The target is the bacterial large ribosomal subunit protein uL22, and the binder is a 117-residue nanobody. The site is a largely helical surface where acidic and hydrophobic side chains sit close together.

Target sequence: MGAQGSGLRASLRRVHLSPQKARLVLNMVRGRQIEDAQQILQHSTKKGARLVLKLLNSAIANARERNVRGSGEIDIDRLWVTGAWADMGRPLKRYMPRAQGRASPIRKRFSHLTLVLSEK

Starting nanobody: EVQLVESGGGLVQPGGSLRLSCVGSGRTSSIRSTGWYRQAPGQEPEFLARILFLDYTLYADSVKGRFTISRDLAKSTVYLQMDYLKPEDTAVYYCNARIGLSGPEAWGQGTQVTVSS

In silico complex, binder last:
């Protein structure tokens, strides 16, 4: 007797935030009810908290859209963050001119972020 | 509906302590979280602390380590213990209850805290 929530998800690609920093923020909300997650993110000073809050609100909007288009079966007030992860994006190489005789690459890291909401 | 009443404010010397109380009445079982804010004249309200489901707590950086939020569910009361008070902590302190995404917020009328040097 398992409750299988059809995952309501949102993703944000190519976020200019390292996977490690993104995971610090995502760990704060994994396993939380969506309102608690909103409060945690809204009041956090961690880098990336506002991006993750925007992503959370997008996932909530996706849930509301499914209610409007479907039978209205999703109880928004019972949604929990059941998935939250960051995938590493391929580093973007950049060259910075340097003094006499060399150029060196500058690597910028980014992430693909995903949130999954499910009813419990 | 939920109604909130703050108490425990007053005048205190720098370095002193106060404990504020936020007593809820009405449908208090519907409260999702309760928090504290303060507002000094001419300034925007400032978030201080919030207590969430299962006593998870949040604090603003400006008060972390000095202020402690707690609650007594049997008394429908949330407390803010304020230690090492400074003149810049002078403000009207408000409590706020959230009932979820689809419910309203409730605010108390506030209690004055004055830290004089």
């Amino acid at each position: 007797m398992g409750a299988q929530g059809s995952g309501l998800r949102a993703s944000l690609r190519r976020v200019h935030l390292s996977p490690q920093k993104a995971r610090l923020v995502l760990n704060m909300v994994r396993g939380r009810q969506i309102e608690d997650a909103q409060q945690i993110l809204q009041h956090s000073t961690k880098k990336g908290a506002r991006l993750v809050l925007k992503l959370l609100n997008s996932a909530i909007a996706n849930a509301r859209e499914r209610n409007v288009r479907g039978s209205g079966e999703i109880d928004i007030d019972r949604l929990w963050v059941t998935g939250a992860w960051a995938d590493m994006g391929r580093p973007l190489k950049r060259y910075m001119p340097r003094a006499q005789g060399r150029a060196s690459p500058i690597r910028k890291r980014f992430s693909h972020l995903t949130l999954v909401l499910s009813e419990k | 509906e939920v109604q909130l009443v703050e108490s425990g404010g007053g005048l205190v010397q720098p370095g002193g302590s106060l404990r504020l109380s936020c007593v809820g009445s009405g449908r208090t079982s519907s409260i999702r979280s309760t928090g504290w804010y303060r507002q000094a004249p001419g300034q925007e309200p400032e978030f201080l602390a919030r207590i969430l489901f299962l006593d998870y707590t949040l604090y603003a950086d400006s008060v972390k380590g000095r202020f402690t939020i707690s609650r007594d569910l049997a008394k429908s009361t949330v407390y803010l213990q304020m230690d090492y008070l400074k003149p810049e902590d002078t403000a009207v302190y408000y409590c706020n209850a959230r009932i979820g995404l689809s419910g309203p917020e409730a605010w108390g009328q506030g209690t004055q805290v004055t830290v004089s040097s």

Numbering runs sequentially along each chain rather than by antibody convention. All structures here are modelled, and every outcome is a prediction drawn from them, not a measurement.

In the starting model, CDR2 covers a target helix. Binder L52 rests against target D36, Q39 and I40, binder L58 against Q39 and I40, and binder Y56 against I40 and the target's strand residue R32. Binder R50 hydrogen-bonds to Q39, and framework F47 meets target H43. In CDR3, R98 forms a salt bridge with target E35, L101 lies on target I34 and I76, and S102 hydrogen-bonds to target D77. Each step edits the current lead, the best design so far, and is compared with it.

## Step 1: L101F, P104E

The CDR3 edits L101F and P104E are expected to reduce affinity sharply. L101 contacts target I34 and I76 and makes a backbone hydrogen bond to E35, while P104 has no stable partner. The variant cannot be placed reliably. The ring may be too bulky, or the new glutamate may be unwelcome near an acidic site.

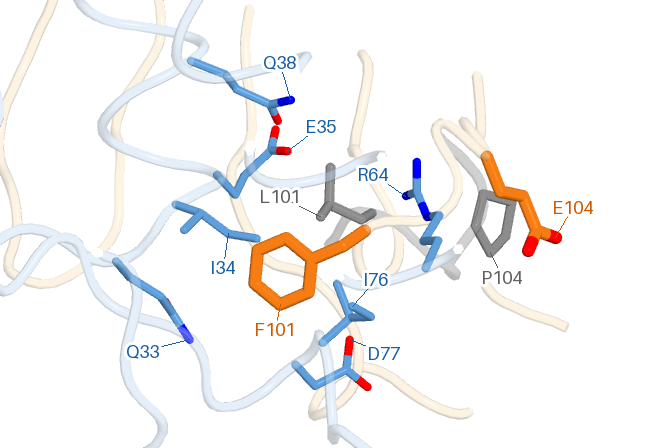
L101F and P104E near target I34, E35 and I76, with old side chains gray, new ones orange and target residues blue. In every panel, a dashed line is a polar contact in that particular model; the discussion ignores those that don't recur across predictions.

## Step 2: Y56E, R98E, L101G

With Y56E, R98E and L101G, the nanobody is predicted to bind far more weakly. No dependable pose emerges, but the old contacts suggest reasons. R98E puts a negative charge where arginine pairs with target E35, and the other edits remove hydrophobic cover from target I40, I34 and I76.

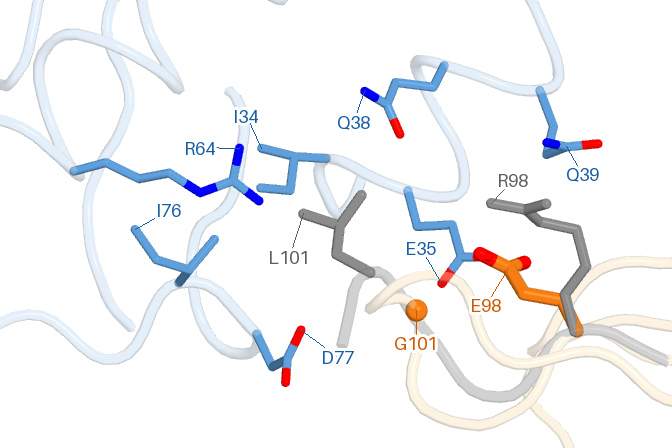
L101G and R98E laid onto the earlier pose, with target I34, E35, Q39 and I76.

## Step 3: L52E, R98I, I99M

Combining L52E, R98I and I99M is expected to hurt badly. Glutamate at 52 would sit beside target D36, inviting repulsion, and isoleucine at 98 cannot pair with E35. Binder I99 only grazes E35. The variant's placement is uncertain, so these explanations are inferences.

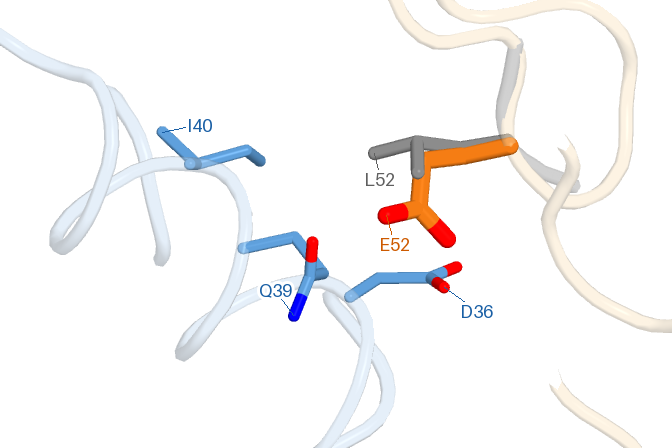
L52E laid onto the earlier pose, beside target D36, Q39 and I40.

## Step 4: S102K

S102K alone is expected to reduce affinity greatly. The CDR3 serine hydrogen-bonds to target D77, and lysine might seem a natural partner for that acid, yet the model finds no settled pose. The longer side chain may not fit the loop in this sequence context.

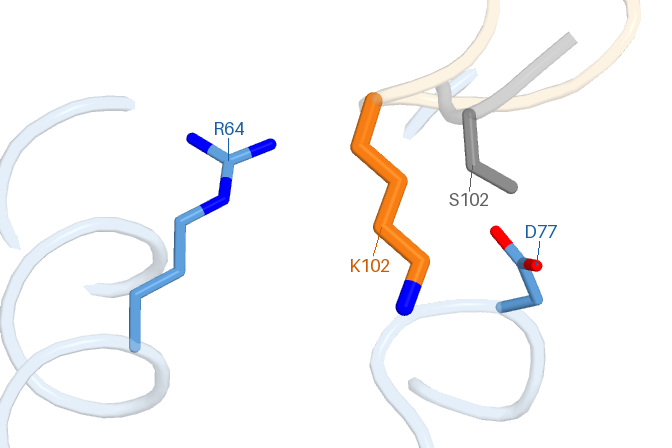
S102K with target R64 and D77.

## Step 5: R32T, L52R, R98K

A binder carrying R32T, L52R and R98K is predicted to bind much more weakly. Binder R32, in CDR1, only brushes target Q33, E35, D36 and D77. Arginine at 52 may crowd target I40, and lysine at 98 keeps the charge but may reach E35 less well. No reliable pose distinguishes these possibilities.

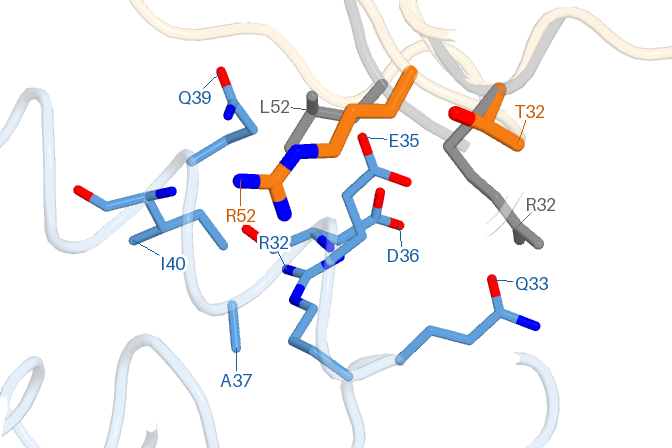
Binder L52R and R32T laid onto the earlier pose, with target Q33, E35, D36, Q39 and I40.

## Step 6: L52H

The single edit L52H is expected to hurt considerably. Leucine fits against target D36, Q39 and I40, whereas the histidine variant has no trustworthy placement. A flat, polar ring probably suits this helical surface less well than an aliphatic side chain. The starting design remains the current lead.

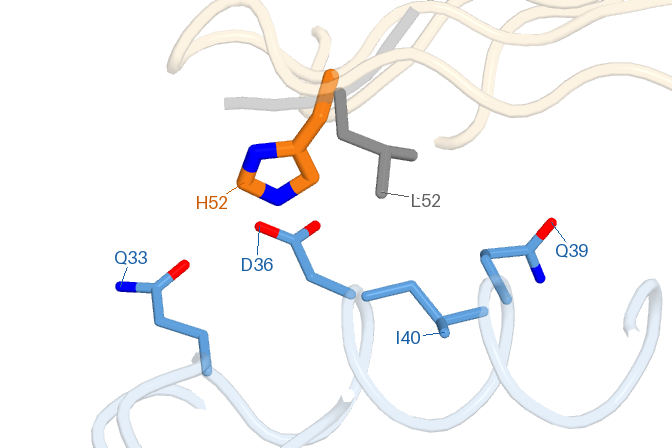
L52H laid onto the earlier pose, facing target D36, Q39 and I40.

## Step 7: L52I, L101M

Together, L52I and L101M are expected to enhance affinity, and both enter the current lead. I52 keeps leucine's partners, although binder L58 loses touch with target Q39. M101 retains target I34 and I76 and also lies against E35, Q38 and I60, while its backbone hydrogen bond moves from E35 to D77. Flexible methionine plausibly fills this patch better, but neither edit is tested alone.

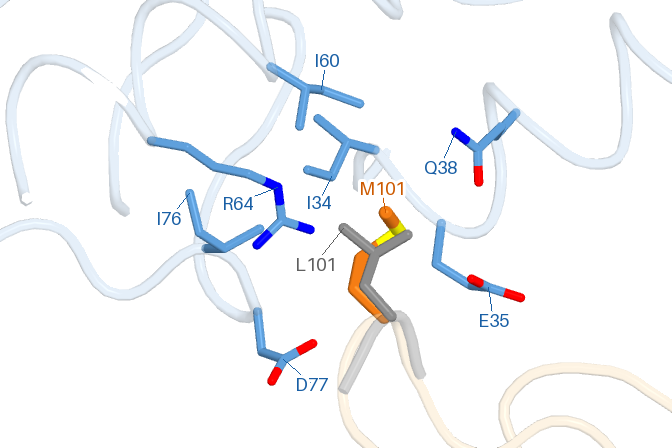
L101M among target I34, E35, Q38, I60, I76 and D77.

## Step 8: I52L, S102K, E105D

Applying I52L, S102K and E105D is expected to reduce affinity steeply. In the current lead, S102 holds target D77 through side-chain and backbone hydrogen bonds, and binder E105 has no lasting contact. The variant's pose is unresolved. Since leucine at 52 fits in the starting design, losing the serine is a likelier cause.

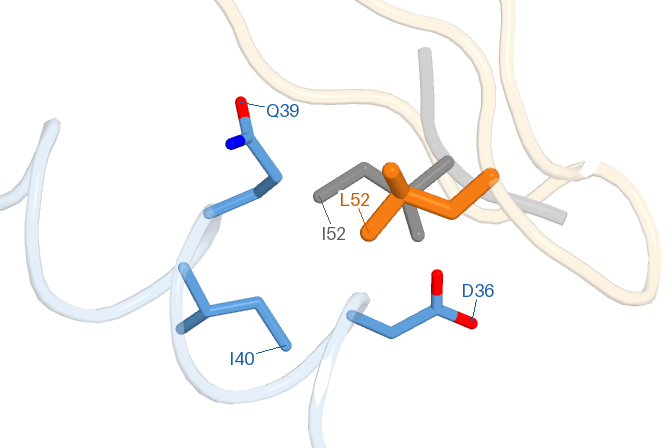
I52L beside target D36, Q39 and I40.

## Step 9: I52L, S102K

With just I52L and S102K, the design is again predicted to bind far more weakly and lacks a credible pose. E105D is therefore not needed for the loss. As in step 4, lysine may give up the serine's hold on target D77 without finding a replacement.

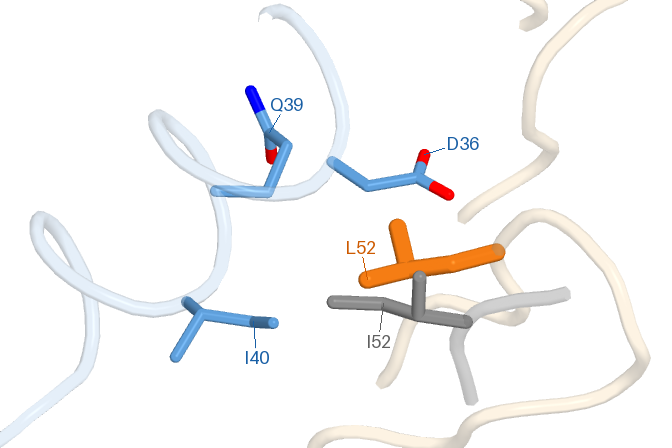
I52L against the target helix at D36, Q39 and I40.

## Step 10: R98N, S102K

The pair R98N and S102K is expected to hurt severely. R98 lies along target E35 and Q39, and short, neutral asparagine cannot keep its salt bridge to E35. Disturbing this and the serine's bonds to D77 may leave CDR3 poorly anchored here, though the new contacts cannot be read reliably.

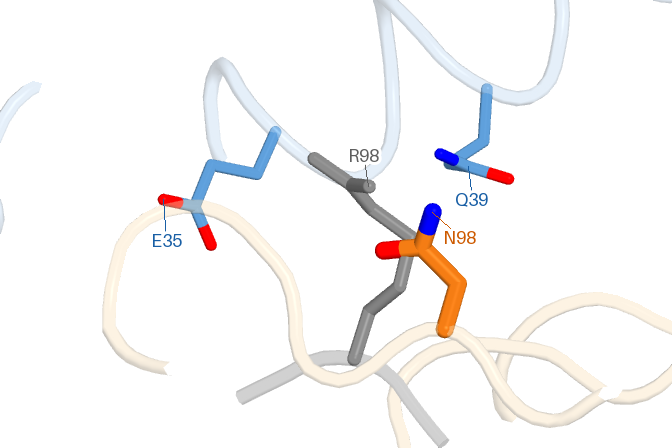
R98N with target E35 and Q39.

## Step 11: G103L

G103L is expected to help and joins the current lead. Neither glycine nor leucine at this CDR3 position touches the target consistently, so contacts do not explain the gain. Replacing a flexible glycine may restrict the loop to more useful shapes.

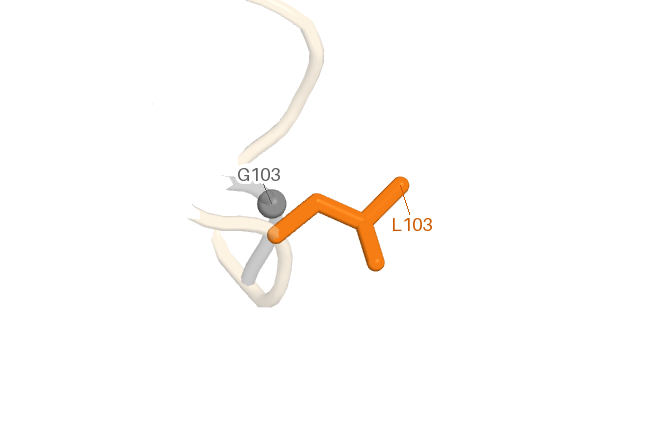
G103L, with no target residue close enough to be drawn.

## Step 12: R98N, S102K, E105D

Adding R98N, S102K and E105D gives a design predicted to bind much more weakly. The side chains that bond to target E35 and D77 are again replaced, and no convincing pose results. Carrying L103 and shortening the acid at 105 does not rescue the pair from step 10.

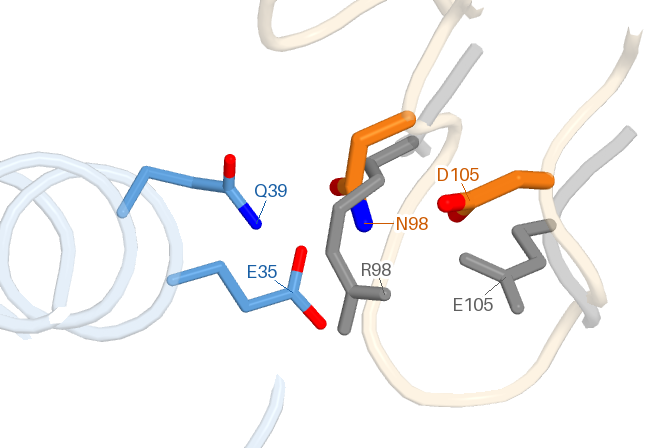
R98N and E105D with target E35 and Q39.

## Step 13: R32S, Y56W, L58A

The binder edits R32S, Y56W and L58A are expected to reduce affinity substantially. In the current lead, binder R32 lies against target Q33 and E35 and forms a salt bridge with D36, which serine cannot do. Y56 and L58 both touch target I40, where tryptophan may crowd and alanine may leave a gap. The variant has no clear pose, and the causes remain entangled.

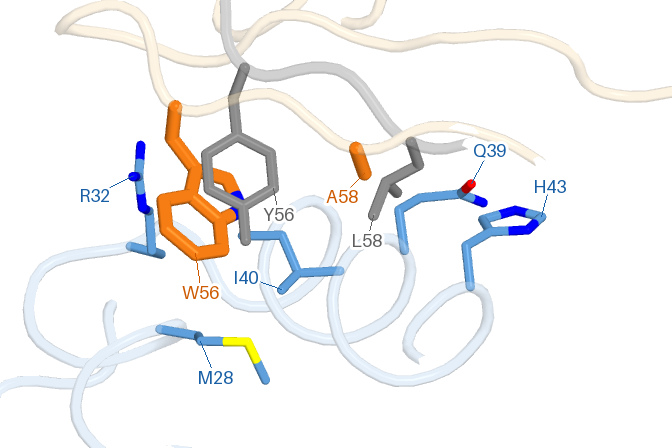
Y56W and L58A near target R32, Q39, I40 and H43.

## Step 14: I52L, R98N, S102K

With I52L, R98N and S102K, the nanobody is predicted to bind more tightly and becomes the current lead. L52 keeps target D36, Q39 and I40. N98 still touches E35 but gives up the salt bridge and the Q39 contact. K102 trades hydrogen bonds to D77 for a salt bridge with target D75, while resting against D77.

Elsewhere, binder R32 stops packing against Q33 and E35, moves its salt bridge from D36 to E35, and hydrogen-bonds to the D77 backbone. Binder F53 gains a backbone hydrogen bond to D36. Binder R32 thus appears to take over the role of R98. Step 12 shares N98 and K102 but has I52 and D105, so the benefit seems to depend on the combination.

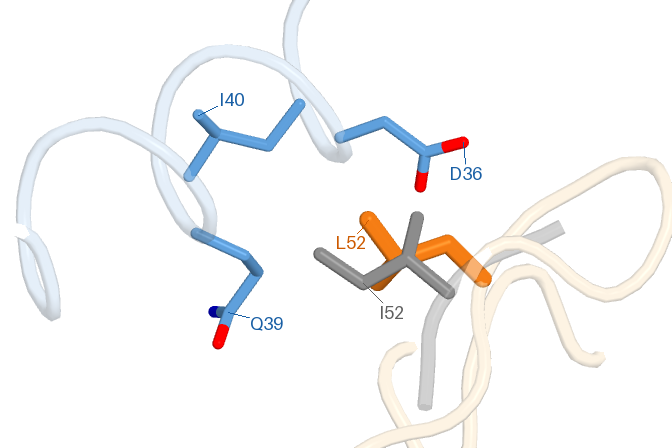
I52L with target D36, Q39 and I40.

## Step 15: R32P, R50K, L52M

Introducing R32P, R50K and L52M into the binder is expected to hurt greatly. Proline cannot reproduce the arginine's bonds to target E35 and D77. Lysine at 50 may miss the hydrogen bond to Q39, and methionine may fit the helix differently. The variant cannot be positioned with confidence, and no single edit can be blamed.

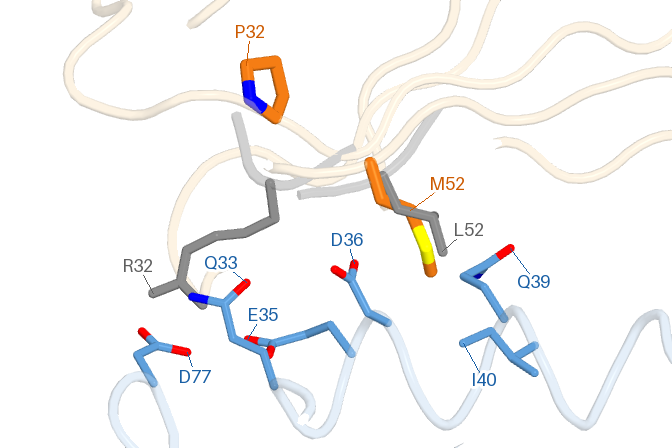
Binder L52M and R32P laid onto the earlier pose, with target E35, D36, Q39, I40 and D77.

## Step 16: S33I, L52Y, Y56D

The variant with S33I, L52Y and Y56D is predicted to bind far more weakly. Binder S33, in CDR1, only skims target D36. Larger side chains at 33 and 52 may crowd that area, while aspartate at 56 removes the ring that lies on target R32 and I40. No firm pose confirms either idea.

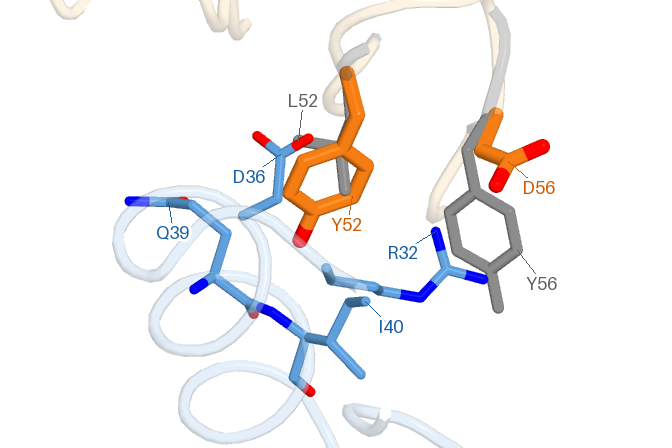
L52Y and Y56D laid onto the earlier pose, with target R32, D36, Q39 and I40.

## Step 17: R32Y

On its own, binder R32Y is expected to reduce affinity markedly. Tyrosine cannot form the salt bridge to target E35 and may also miss the D77 backbone. Although the variant's pose is undetermined, this isolated edit supports a central role for the arginine in the current lead.

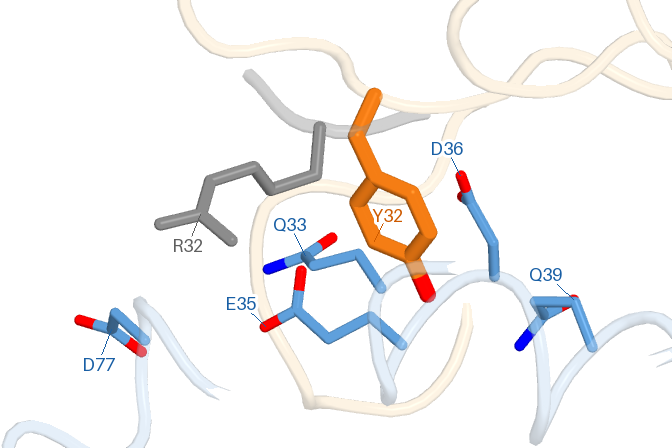
Binder R32Y near target E35, D36 and D77.

## Step 18: R50K, L52Q

R50K with L52Q is expected to hurt heavily. The nanobody adopts a different pose, in which both residues leave the helix around target Q39. K50 forms salt bridges with D75 and D77, and Q52 hydrogen-bonds to both and touches I76. These polar contacts apparently do not compensate for losing the original arrangement.

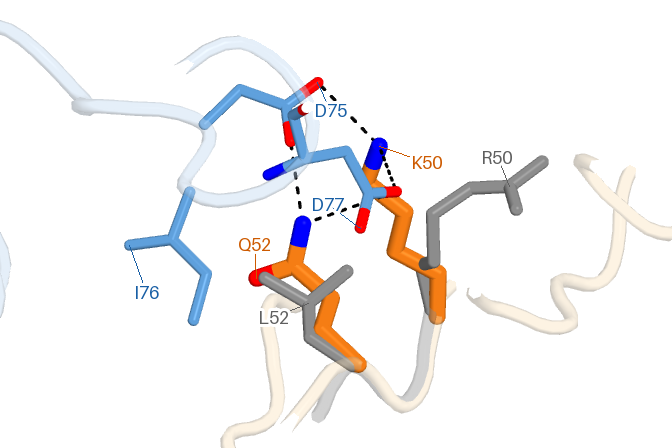
L52Q and R50K with target D75, I76 and D77, the old binder laid onto the new pose.

## The resulting design

The best design comes from step 14 and is predicted to bind far more tightly than the start, with moderate confidence in its modelled interface. It carries R98N, L101M, S102K and G103L, with position 52 back at leucine.

Final nanobody: EVQLVESGGGLVQPGGSLRLSCVGSGRTSSIRSTGWYRQAPGQEPEFLARILFLDYTLYADSVKGRFTISRDLAKSTVYLQMDYLKPEDTAVYYCNANIGMKLPEAWGQGTQVTVSS

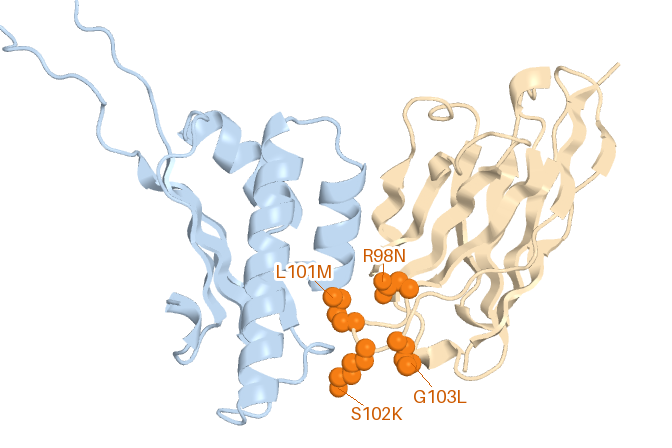
The final complex, with the target pale blue, the binder pale orange and side chains that differ from the start as orange spheres.

The predictions favor leucine or isoleucine at binder position 52, against target D36, Q39 and I40. Around it, binder R50 bonds to Q39, Y56 and L58 cover I40, and the rings of F47 and F53 meet target H43 and W80. In CDR3, they favor a flexible hydrophobic methionine at 101 for target I34, I60 and I76, and leucine over glycine at 103.

For the target's acids, the predictions favor well-placed positive charges: binder R32 at E35 and K102 at D75. That lysine is favored only alongside L52, N98, M101 and L103, and every other design carrying it fares much worse. The predictions argue against replacing binder R32 or putting polar, charged or aromatic residues at 52. Designs that add acids at 52, 56 or 98 are also disfavored, although those edits are only tested alongside others.